Side-chain replacements in a minibinder against a sigma-70 region 4 domain-containing protein

A glutamate stands out in this binding site, a charged residue set among the isoleucines of a long helical surface. It belongs to the target, an RNA polymerase sigma-70 region 4 domain-containing protein from the Terrabacteria group. The binder is a helical minibinder of 71 residues. All structures and outcomes here are computed predictions, and none has been tested by experiment.

Target sequence: MTAKQYLRQAYRLNDLIQSDLEEIEQLKALSTSISSPNLSGMPHSASRPTEAPFAKCIAKIIDLEAIINVEIDRFVDLKKEVRETINTVQSPNERLVLKLRYIEFLKWEVVASKMDLSLKQVHRIHSDALKNIKIPYSDTN

Starting binder sequence: NKFVEEQSEIVAKIDVDESLKKTARRFLSLYDFLSKVHKAYPGDERIRESLENFRKRVLELVEYLQELQAQ

This is the structural model for those sequences.
Amino acid sequence: MTAKQYLRQAYRLNDLIQSDLEEIEQLKALSTSISSPNLSGMPHSASRPTEAPFAKCIAKIIDLEAIINVEIDRFVDLKKEVRETINTVQSPNERLVLKLRYIEFLKWEVVASKMDLSLKQVHRIHSDALKNIKIPYSDTN
Amino acid sequence: NKFVEEQSEIVAKIDVDESLKKTARRFLSLYDFLSKVHKAYPGDERIRESLENFRKRVLELVEYLQELQAQ
């Protein structure tokens, strides 16, 4: 695993969490649409032999909640680990570039603005930071 | 929902890690929804357990954001 792949793990996990939350939002919207008091929801004359689709939506939301909880645990733990790994880098400018990019998820233009440096200088510091960071995985063998 | 109101106010004052703030707000919205479902089905253990798990996760996420802000 390269240093860049290691640092980008939090991005990938964040994308996964947002995708799962979007699926929950769609299930939530479906559940409220299904339970609308229209002709299909008449309470004492349930002449239609249909499933209880509201209950299915809620069950799916609960199943996805269990998945997202695991993803959140990993996300928080991963961000803490990455922060600790970044803190081992000796150069203050290298640490700062890595934190702004890989902990705070800032775009390169914003990183440059916050550091009062040119974009070219930020990319140079980033390149040096990737050479200097010692990730917890040995990839030499 | 008093828990949702309280945690939403805390999140609003945090100005770091916008993506994680968005996640926290989405979790609070889901917690509010599940609270209403729980009131409709108070004997359903899966819903109750899910609601408790979401509450714990919101608190952990908000605590992490507050720690990040203090740095």

The glutamate is target Glu65, and the binder lays its second and third helices along the surface around it. Each step makes replacements in the template, meaning the best design so far, and is judged against it. Replacements always refer to the binder.

Step 1. L20D+L30Y+Q71K is predicted to be severely damaging. In the template, binder Leu20 rests on target Phe75, binder Leu30 on target Ile24, and binder Gln71 hydrogen-bonds to target Arg83. The variant cannot be placed reliably on the target. A carboxylate facing a phenyl ring and a bulky tyrosine in a leucine's space are both plausible causes, but their effects cannot be separated.

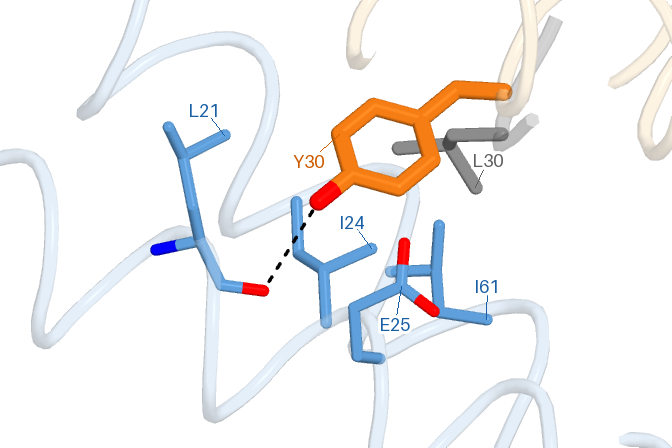
L30Y with target Leu21, Ile24, Glu25 and Ile61; in the close-ups the old side chain is gray, the new one orange and target residues blue. Here and below, any dashes link polar atoms that lie close in one sampled model; the description keeps to bonds found in a majority of the models.

Step 2. With R46E+I47N+Q71E, predicted binding is greatly reduced. Binder Arg46 gives up packing on target Ile62 and a salt bridge to target Asp63, while binder Ile47 gives up target Ile58. Neither successor finds a lasting partner. The new Glu71 pairs with target Arg83 and Lys99, and helix 2 gains some packing, but these additions apparently cannot offset the losses along helix 3.

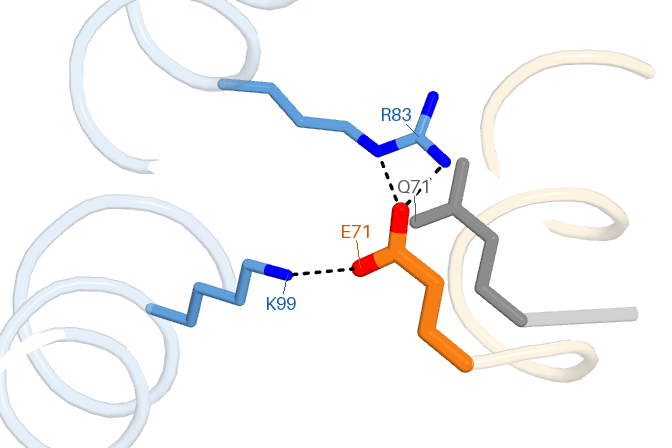
Q71E with target Arg83 and Lys99.

Step 3. D17V+V37I underperforms in silico. Binder Asp17 forms a salt bridge with target Lys79, whereas valine merely leans on target Glu104. At binder position 37, isoleucine keeps target Ile58 but loses target Phe54. The missing charge pair is a reasonable suspect, although this step does not isolate it.

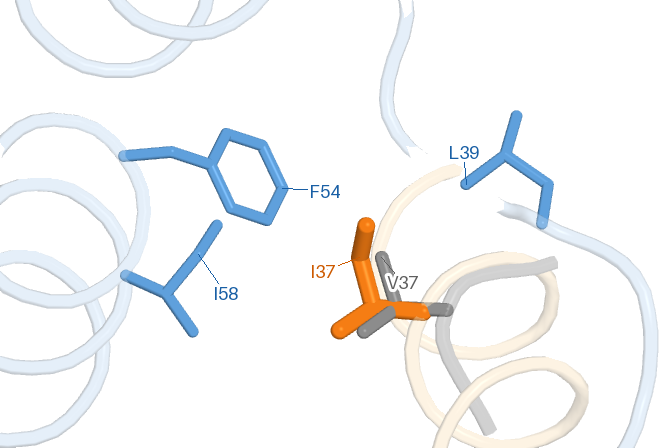
V37I beside target Leu39, Phe54 and Ile58.

Step 4. R26I+L30K gives a far poorer predicted binder, with no dependable bound arrangement. Binder Arg26 normally hydrogen-bonds to target Gln18, lies against target Leu21 and pairs with target Glu22. Isoleucine could supply only the packing. Lysine at binder position 30, meanwhile, would bring a charge to hydrophobic target Ile24, so either replacement could be costly.

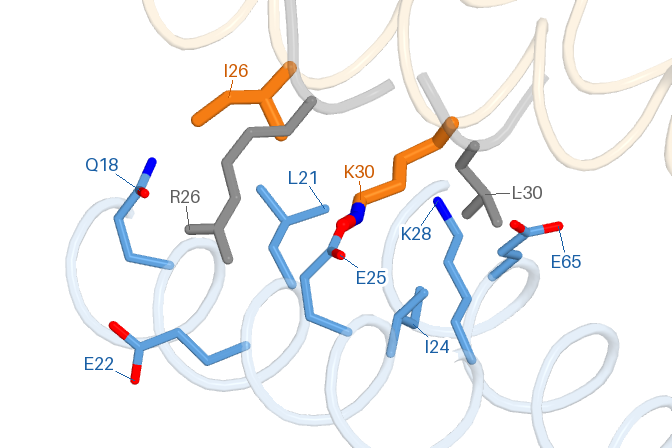
R26I+L30K with target residues including Gln18, Leu21, Glu22 and Ile24.

Step 5. F33D alone sharply reduces predicted binding. The ring of binder Phe33 lies against target Lys28 and Ile58, and with aspartate there no convincing complex forms. One might expect an acid to pair with that lysine. However, much of a lysine side chain is hydrocarbon, and the result suggests that this spot needs nonpolar cover more than an opposite charge.

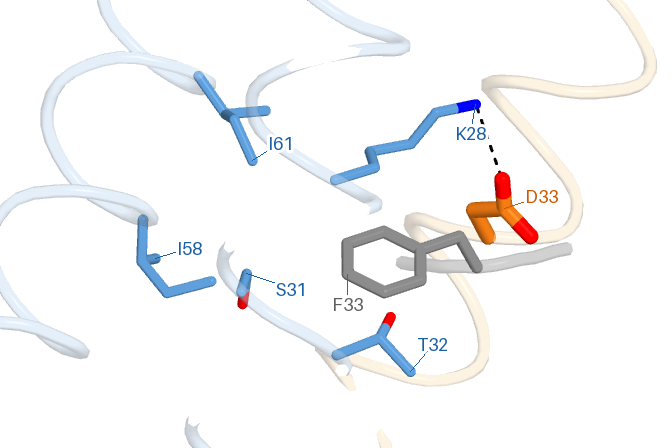
F33D near target Lys28, Ile58 and Ile61.

Step 6. F27Y+F33M+V37L underperforms badly in silico. Binder Phe27 sits among target Leu21, Ile68 and Ile72, where a tyrosine hydroxyl might be buried without a partner. The other replacements reshape the binder side chains that cover target Ile58. The variant's placement is uncertain and blame cannot be assigned, but staying broadly hydrophobic is evidently not enough.

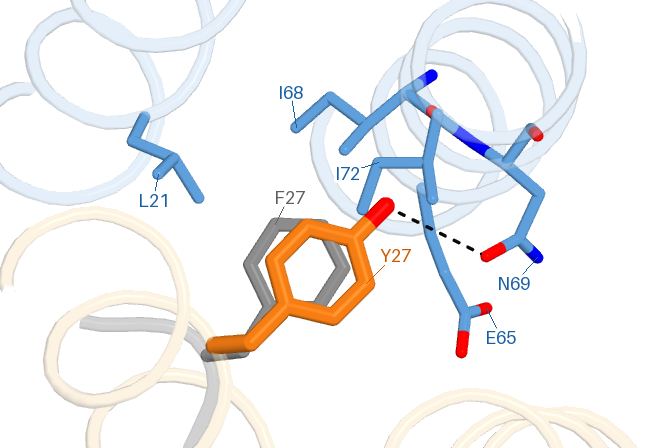
F27Y among target Leu21, Ile68 and Ile72.

Step 7. F54I is predicted to be advantageous, and the variant becomes the template. At binder position 54, isoleucine packs against target Glu65 just as phenylalanine does. The differences lie elsewhere: binder Leu30 now also reaches that glutamate, and binder Arg57 gains a hydrogen bond to the backbone of target Asn69, while binder Gln71 loses its bond to target Arg83. The smaller side chain may let the middle of both helices settle more closely.

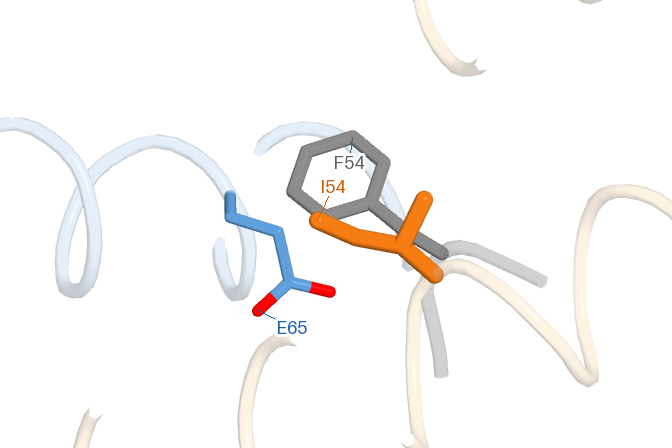
F54I with target Glu65.

Step 8. For F33L+P42Q+R57M, predicted binding is much reduced, and no clear docking emerges. Binder Arg57 hydrogen-bonds to target Asn69, touches target Ile72 and forms a salt bridge with target Asp73; methionine cannot reproduce the polar part of this network. The binder also loses its ring at position 33. Its Pro42 has no stable target contact, though removing a proline could loosen the loop.

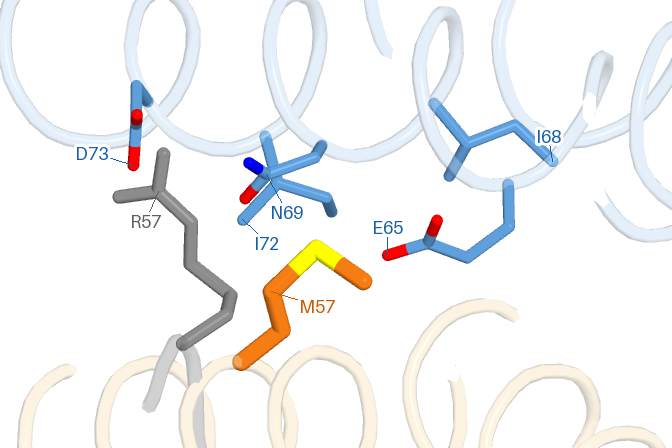
R57M near target Asn69, Ile72 and Asp73.

Step 9. S50L+R57W is predicted to be highly damaging. Binder Ser50 fits against target Ile62 and hydrogen-bonds to target Glu65, and binder Arg57 serves target Asn69 and Asp73. Both replacements put larger, mostly nonpolar groups opposite these polar partners. Crowding and lost bonds are likely explanations, although the modelled complex is too uncertain to confirm them.

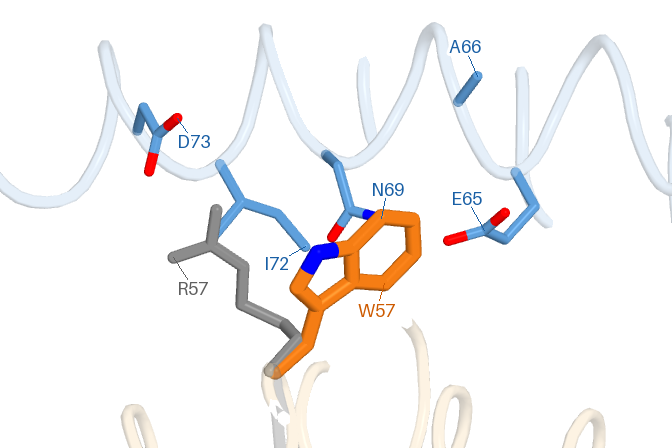
R57W, with the variant laid onto the template's pose, near target Glu65, Asn69, Ile72 and Asp73.

Step 10. R26M+F33L+R46K is a much poorer predicted binder. Binder Met26 packs along target Leu21, Ile24 and Glu25 but lacks arginine's links to target Gln18 and Glu22. Binder Leu33 only grazes the patch that phenylalanine covers, and binder Lys46 brushes target Ile62 without the salt bridge to target Asp63. Binder Thr23 and Ile47 lose contacts too, so several modest losses probably add up.

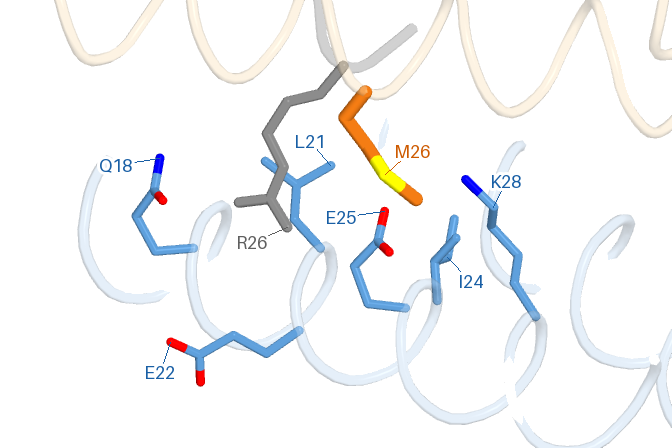
R26M with target Gln18, Leu21, Glu22, Ile24 and Glu25.

Step 11. D17N+F33I reduces predicted binding steeply and leaves the binder without a well-defined position. In the template, binder Asp17 has a salt bridge to target Lys79 and a backbone hydrogen bond with target Glu104. Asparagine removes the charge, while isoleucine removes the flat ring from target Lys28 and Ile58. Every variant lacking binder Phe33 has fared badly, though only F33D tests that position alone.

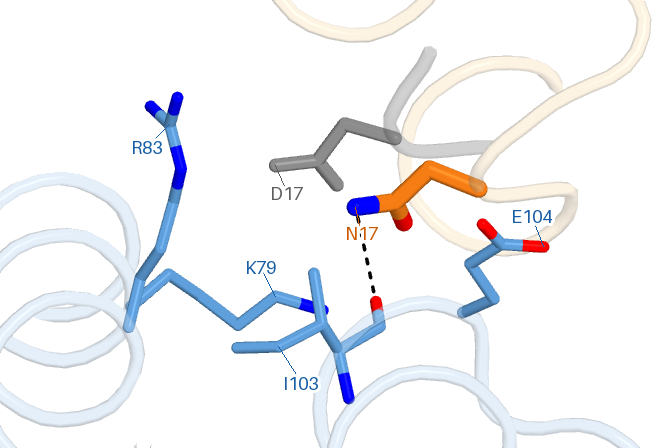
D17N with target Lys79, Arg83, Ile103 and Glu104.

Step 12. K39D leaves predicted binding essentially unchanged, and the template stays. Neither lysine nor aspartate at binder position 39 makes a persistent contact with the target. That probably explains why even a charge reversal matters so little, in contrast with the aspartate placed in the interface in step 5.

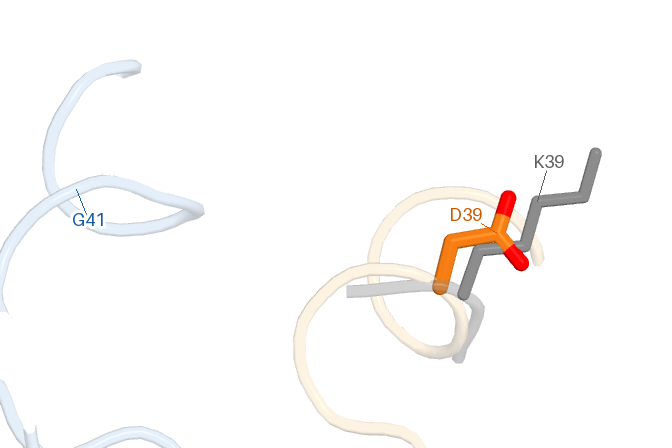
K39D with target Gly41.

Step 13. L34K+Y41F+Y64E is predicted to be tolerated, but is not carried forward. Binder Lys34 gains a salt bridge to target Glu65, where leucine has no lasting contact. Binder Phe41 keeps target Phe54 and adds target Thr50, and binder position 64 shifts its packing from target Lys80 to Val76. Binder Asp17 also comes near the like charge of target Glu104. Gains and costs may cancel, or each may be small.

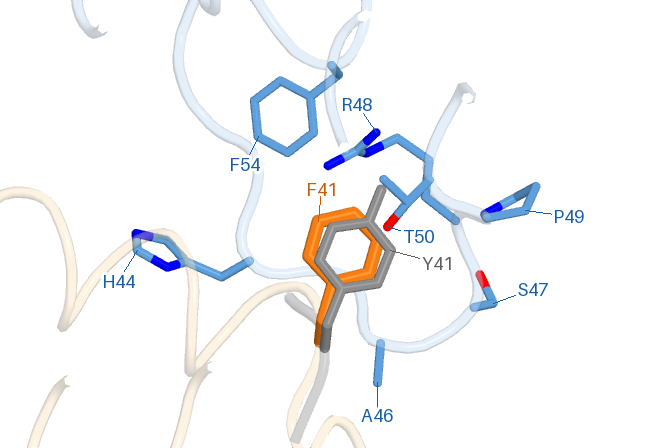
Y41F beside target residues including Pro49, Thr50 and Phe54.

Step 14. L34M+N53K outperforms the template in silico and takes its place. Binder Met34 reaches target Ile62, which leucine does not steadily touch, although binder Leu30 slips off target Glu65. Binder Lys53, like the asparagine before it, only skims that glutamate. The contacts point to methionine's longer, flexible side chain as the source of the gain, but neither replacement is tested alone.

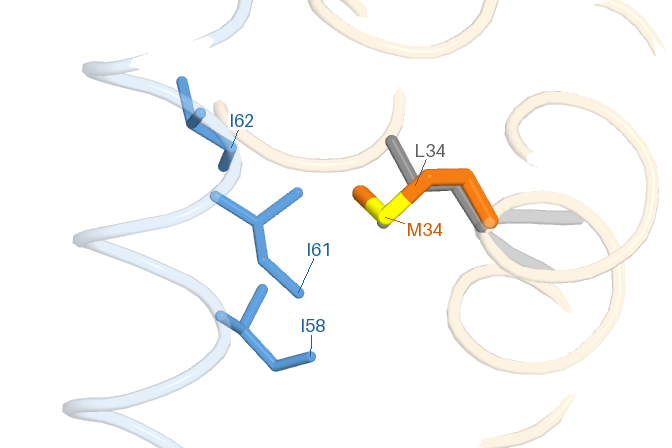
L34M with target Ile58, Ile61 and Ile62.

Step 15. With T23I+K53R+R57K, predicted binding is improved, and all three replacements enter the template. Binder Ile23 gives up threonine's hydrogen bond to target Gln18, keeps target Ile72, and adds target Ile17 and Phe75. Binder Arg53 turns a glancing contact with target Glu65 into packing and a salt bridge, and makes a backbone hydrogen bond with target Asn69. Binder Lys57 loses arginine's bond to the backbone of that asparagine but still engages target Asn69, Ile72 and Asp73. Fuller hydrophobic cover and the new charge pair plausibly outweigh the approach of binder Glu60 to the like-charged target Asp73.

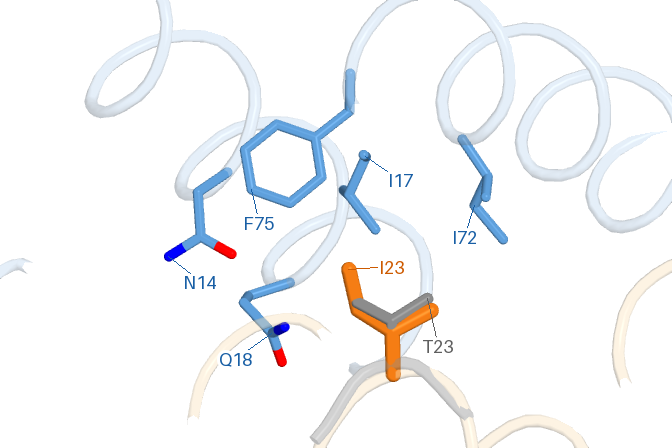
T23I among target Ile17, Gln18, Ile72 and Phe75.

Step 16. S19V makes no appreciable difference to predicted binding and is not kept. Both side chains lie against target Phe75 and Phe105, but only serine hydrogen-bonds to target Lys79. With valine present, binder Leu20 gains contact with target Val76. The exchange of a hydrogen bond for extra packing appears to be about even.

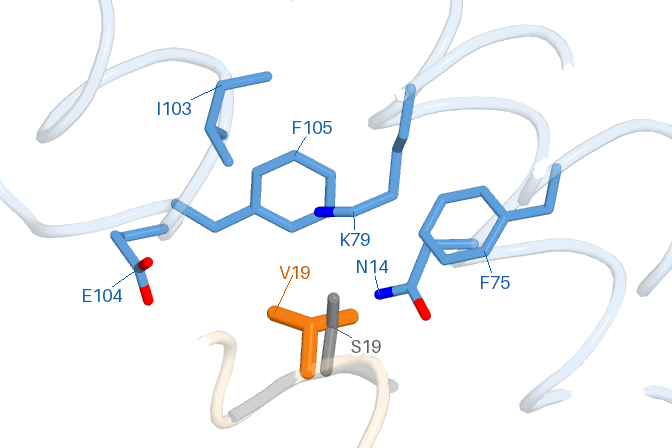
S19V near target Phe75, Lys79 and Phe105.

Step 17. R26K+M34L+V37I is predicted to be tolerated, and the template is retained. Binder Lys26 keeps target Leu21 but drops the polar links to target Gln18 and Glu22. Binder Leu34 loses target Ile62, while binder Ile37 stays on target Ile58. The contacts do not explain why these losses cost so little, and the result cautions against crediting methionine alone in step 14.

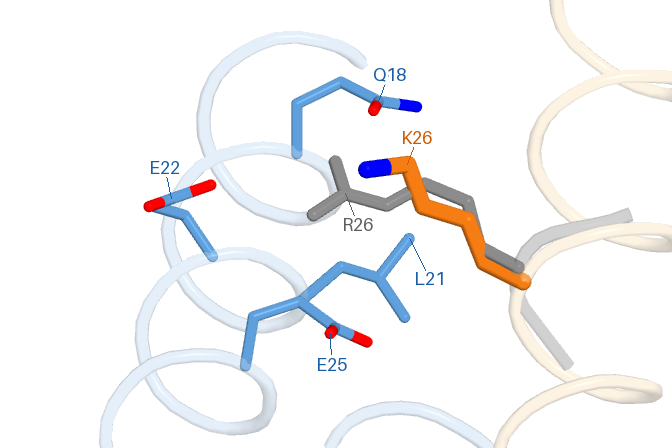
R26K with target Gln18, Leu21, Glu22 and Glu25.

Step 18. R26K+V37I performs about level with the template in silico and is not adopted. Here binder Lys26 holds both target Gln18 and Leu21, lacking only the salt bridge to target Glu22. Binder Ile37 keeps target Ile58 and adds target Leu39. That salt bridge thus seems dispensable. The tolerance of V37I also points to D17V as the liability in step 3, although the template has since changed.

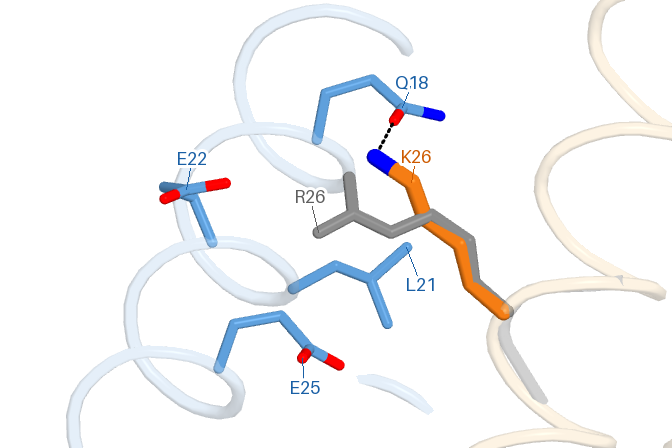
R26K in this variant, beside target Gln18, Leu21, Glu22 and Glu25.

The best design overall is the one from step 15, a far better predicted binder than the start, from which it differs by T23I+L34M+N53R+F54I+R57K.

Final binder sequence: NKFVEEQSEIVAKIDVDESLKKIARRFLSLYDFMSKVHKAYPGDERIRESLERIRKKVLELVEYLQELQAQ

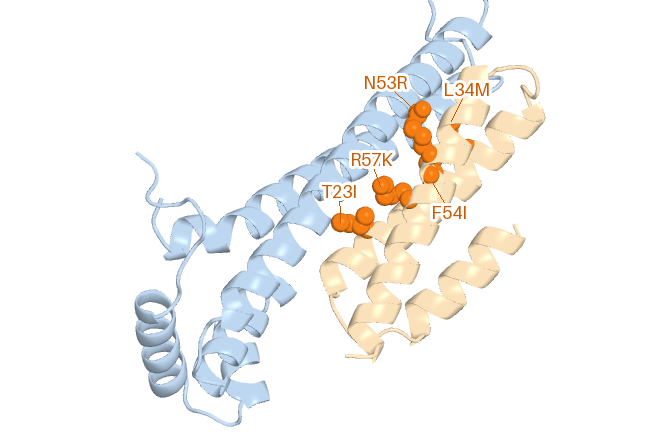
The whole final complex, with the target pale blue, the binder pale orange and side chains that differ from the start as orange spheres.

Against this target, the predictions favor a hydrophobic stripe along binder helix 2. Binder Leu20 and Ile23 cover target Phe75, binder Phe27 sits among target Leu21, Ile68 and Ile72, and binder Leu30 meets target Ile24. Binder Phe33, lying over target Lys28, Ile58 and Ile61, has the strongest case for being preserved. Aliphatic side chains at binder positions 37 and 47 complete the cover of target Ile58, and methionine or leucine serves at position 34.

Along helix 3, the predictions favor matching the target's polar groups. Target Glu65 is met by a small hydrogen-bonding serine at binder position 50, an arginine at 53, and isoleucine in preference to phenylalanine at 54. A long positive side chain, arginine or lysine, suits binder position 57 opposite target Asn69 and Asp73. Outside that helix, the same kind suits binder position 26 opposite target Gln18 and Leu21, and an acid suits position 17 beside target Lys79.

Binder positions 19 and 39 allow some freedom. The predictions disfavor variants that put charges on the hydrophobic stripe, remove the ring at position 33, or place nonpolar side chains at 26, 50 or 57, with the caution that most of these replacements are tested only in combination.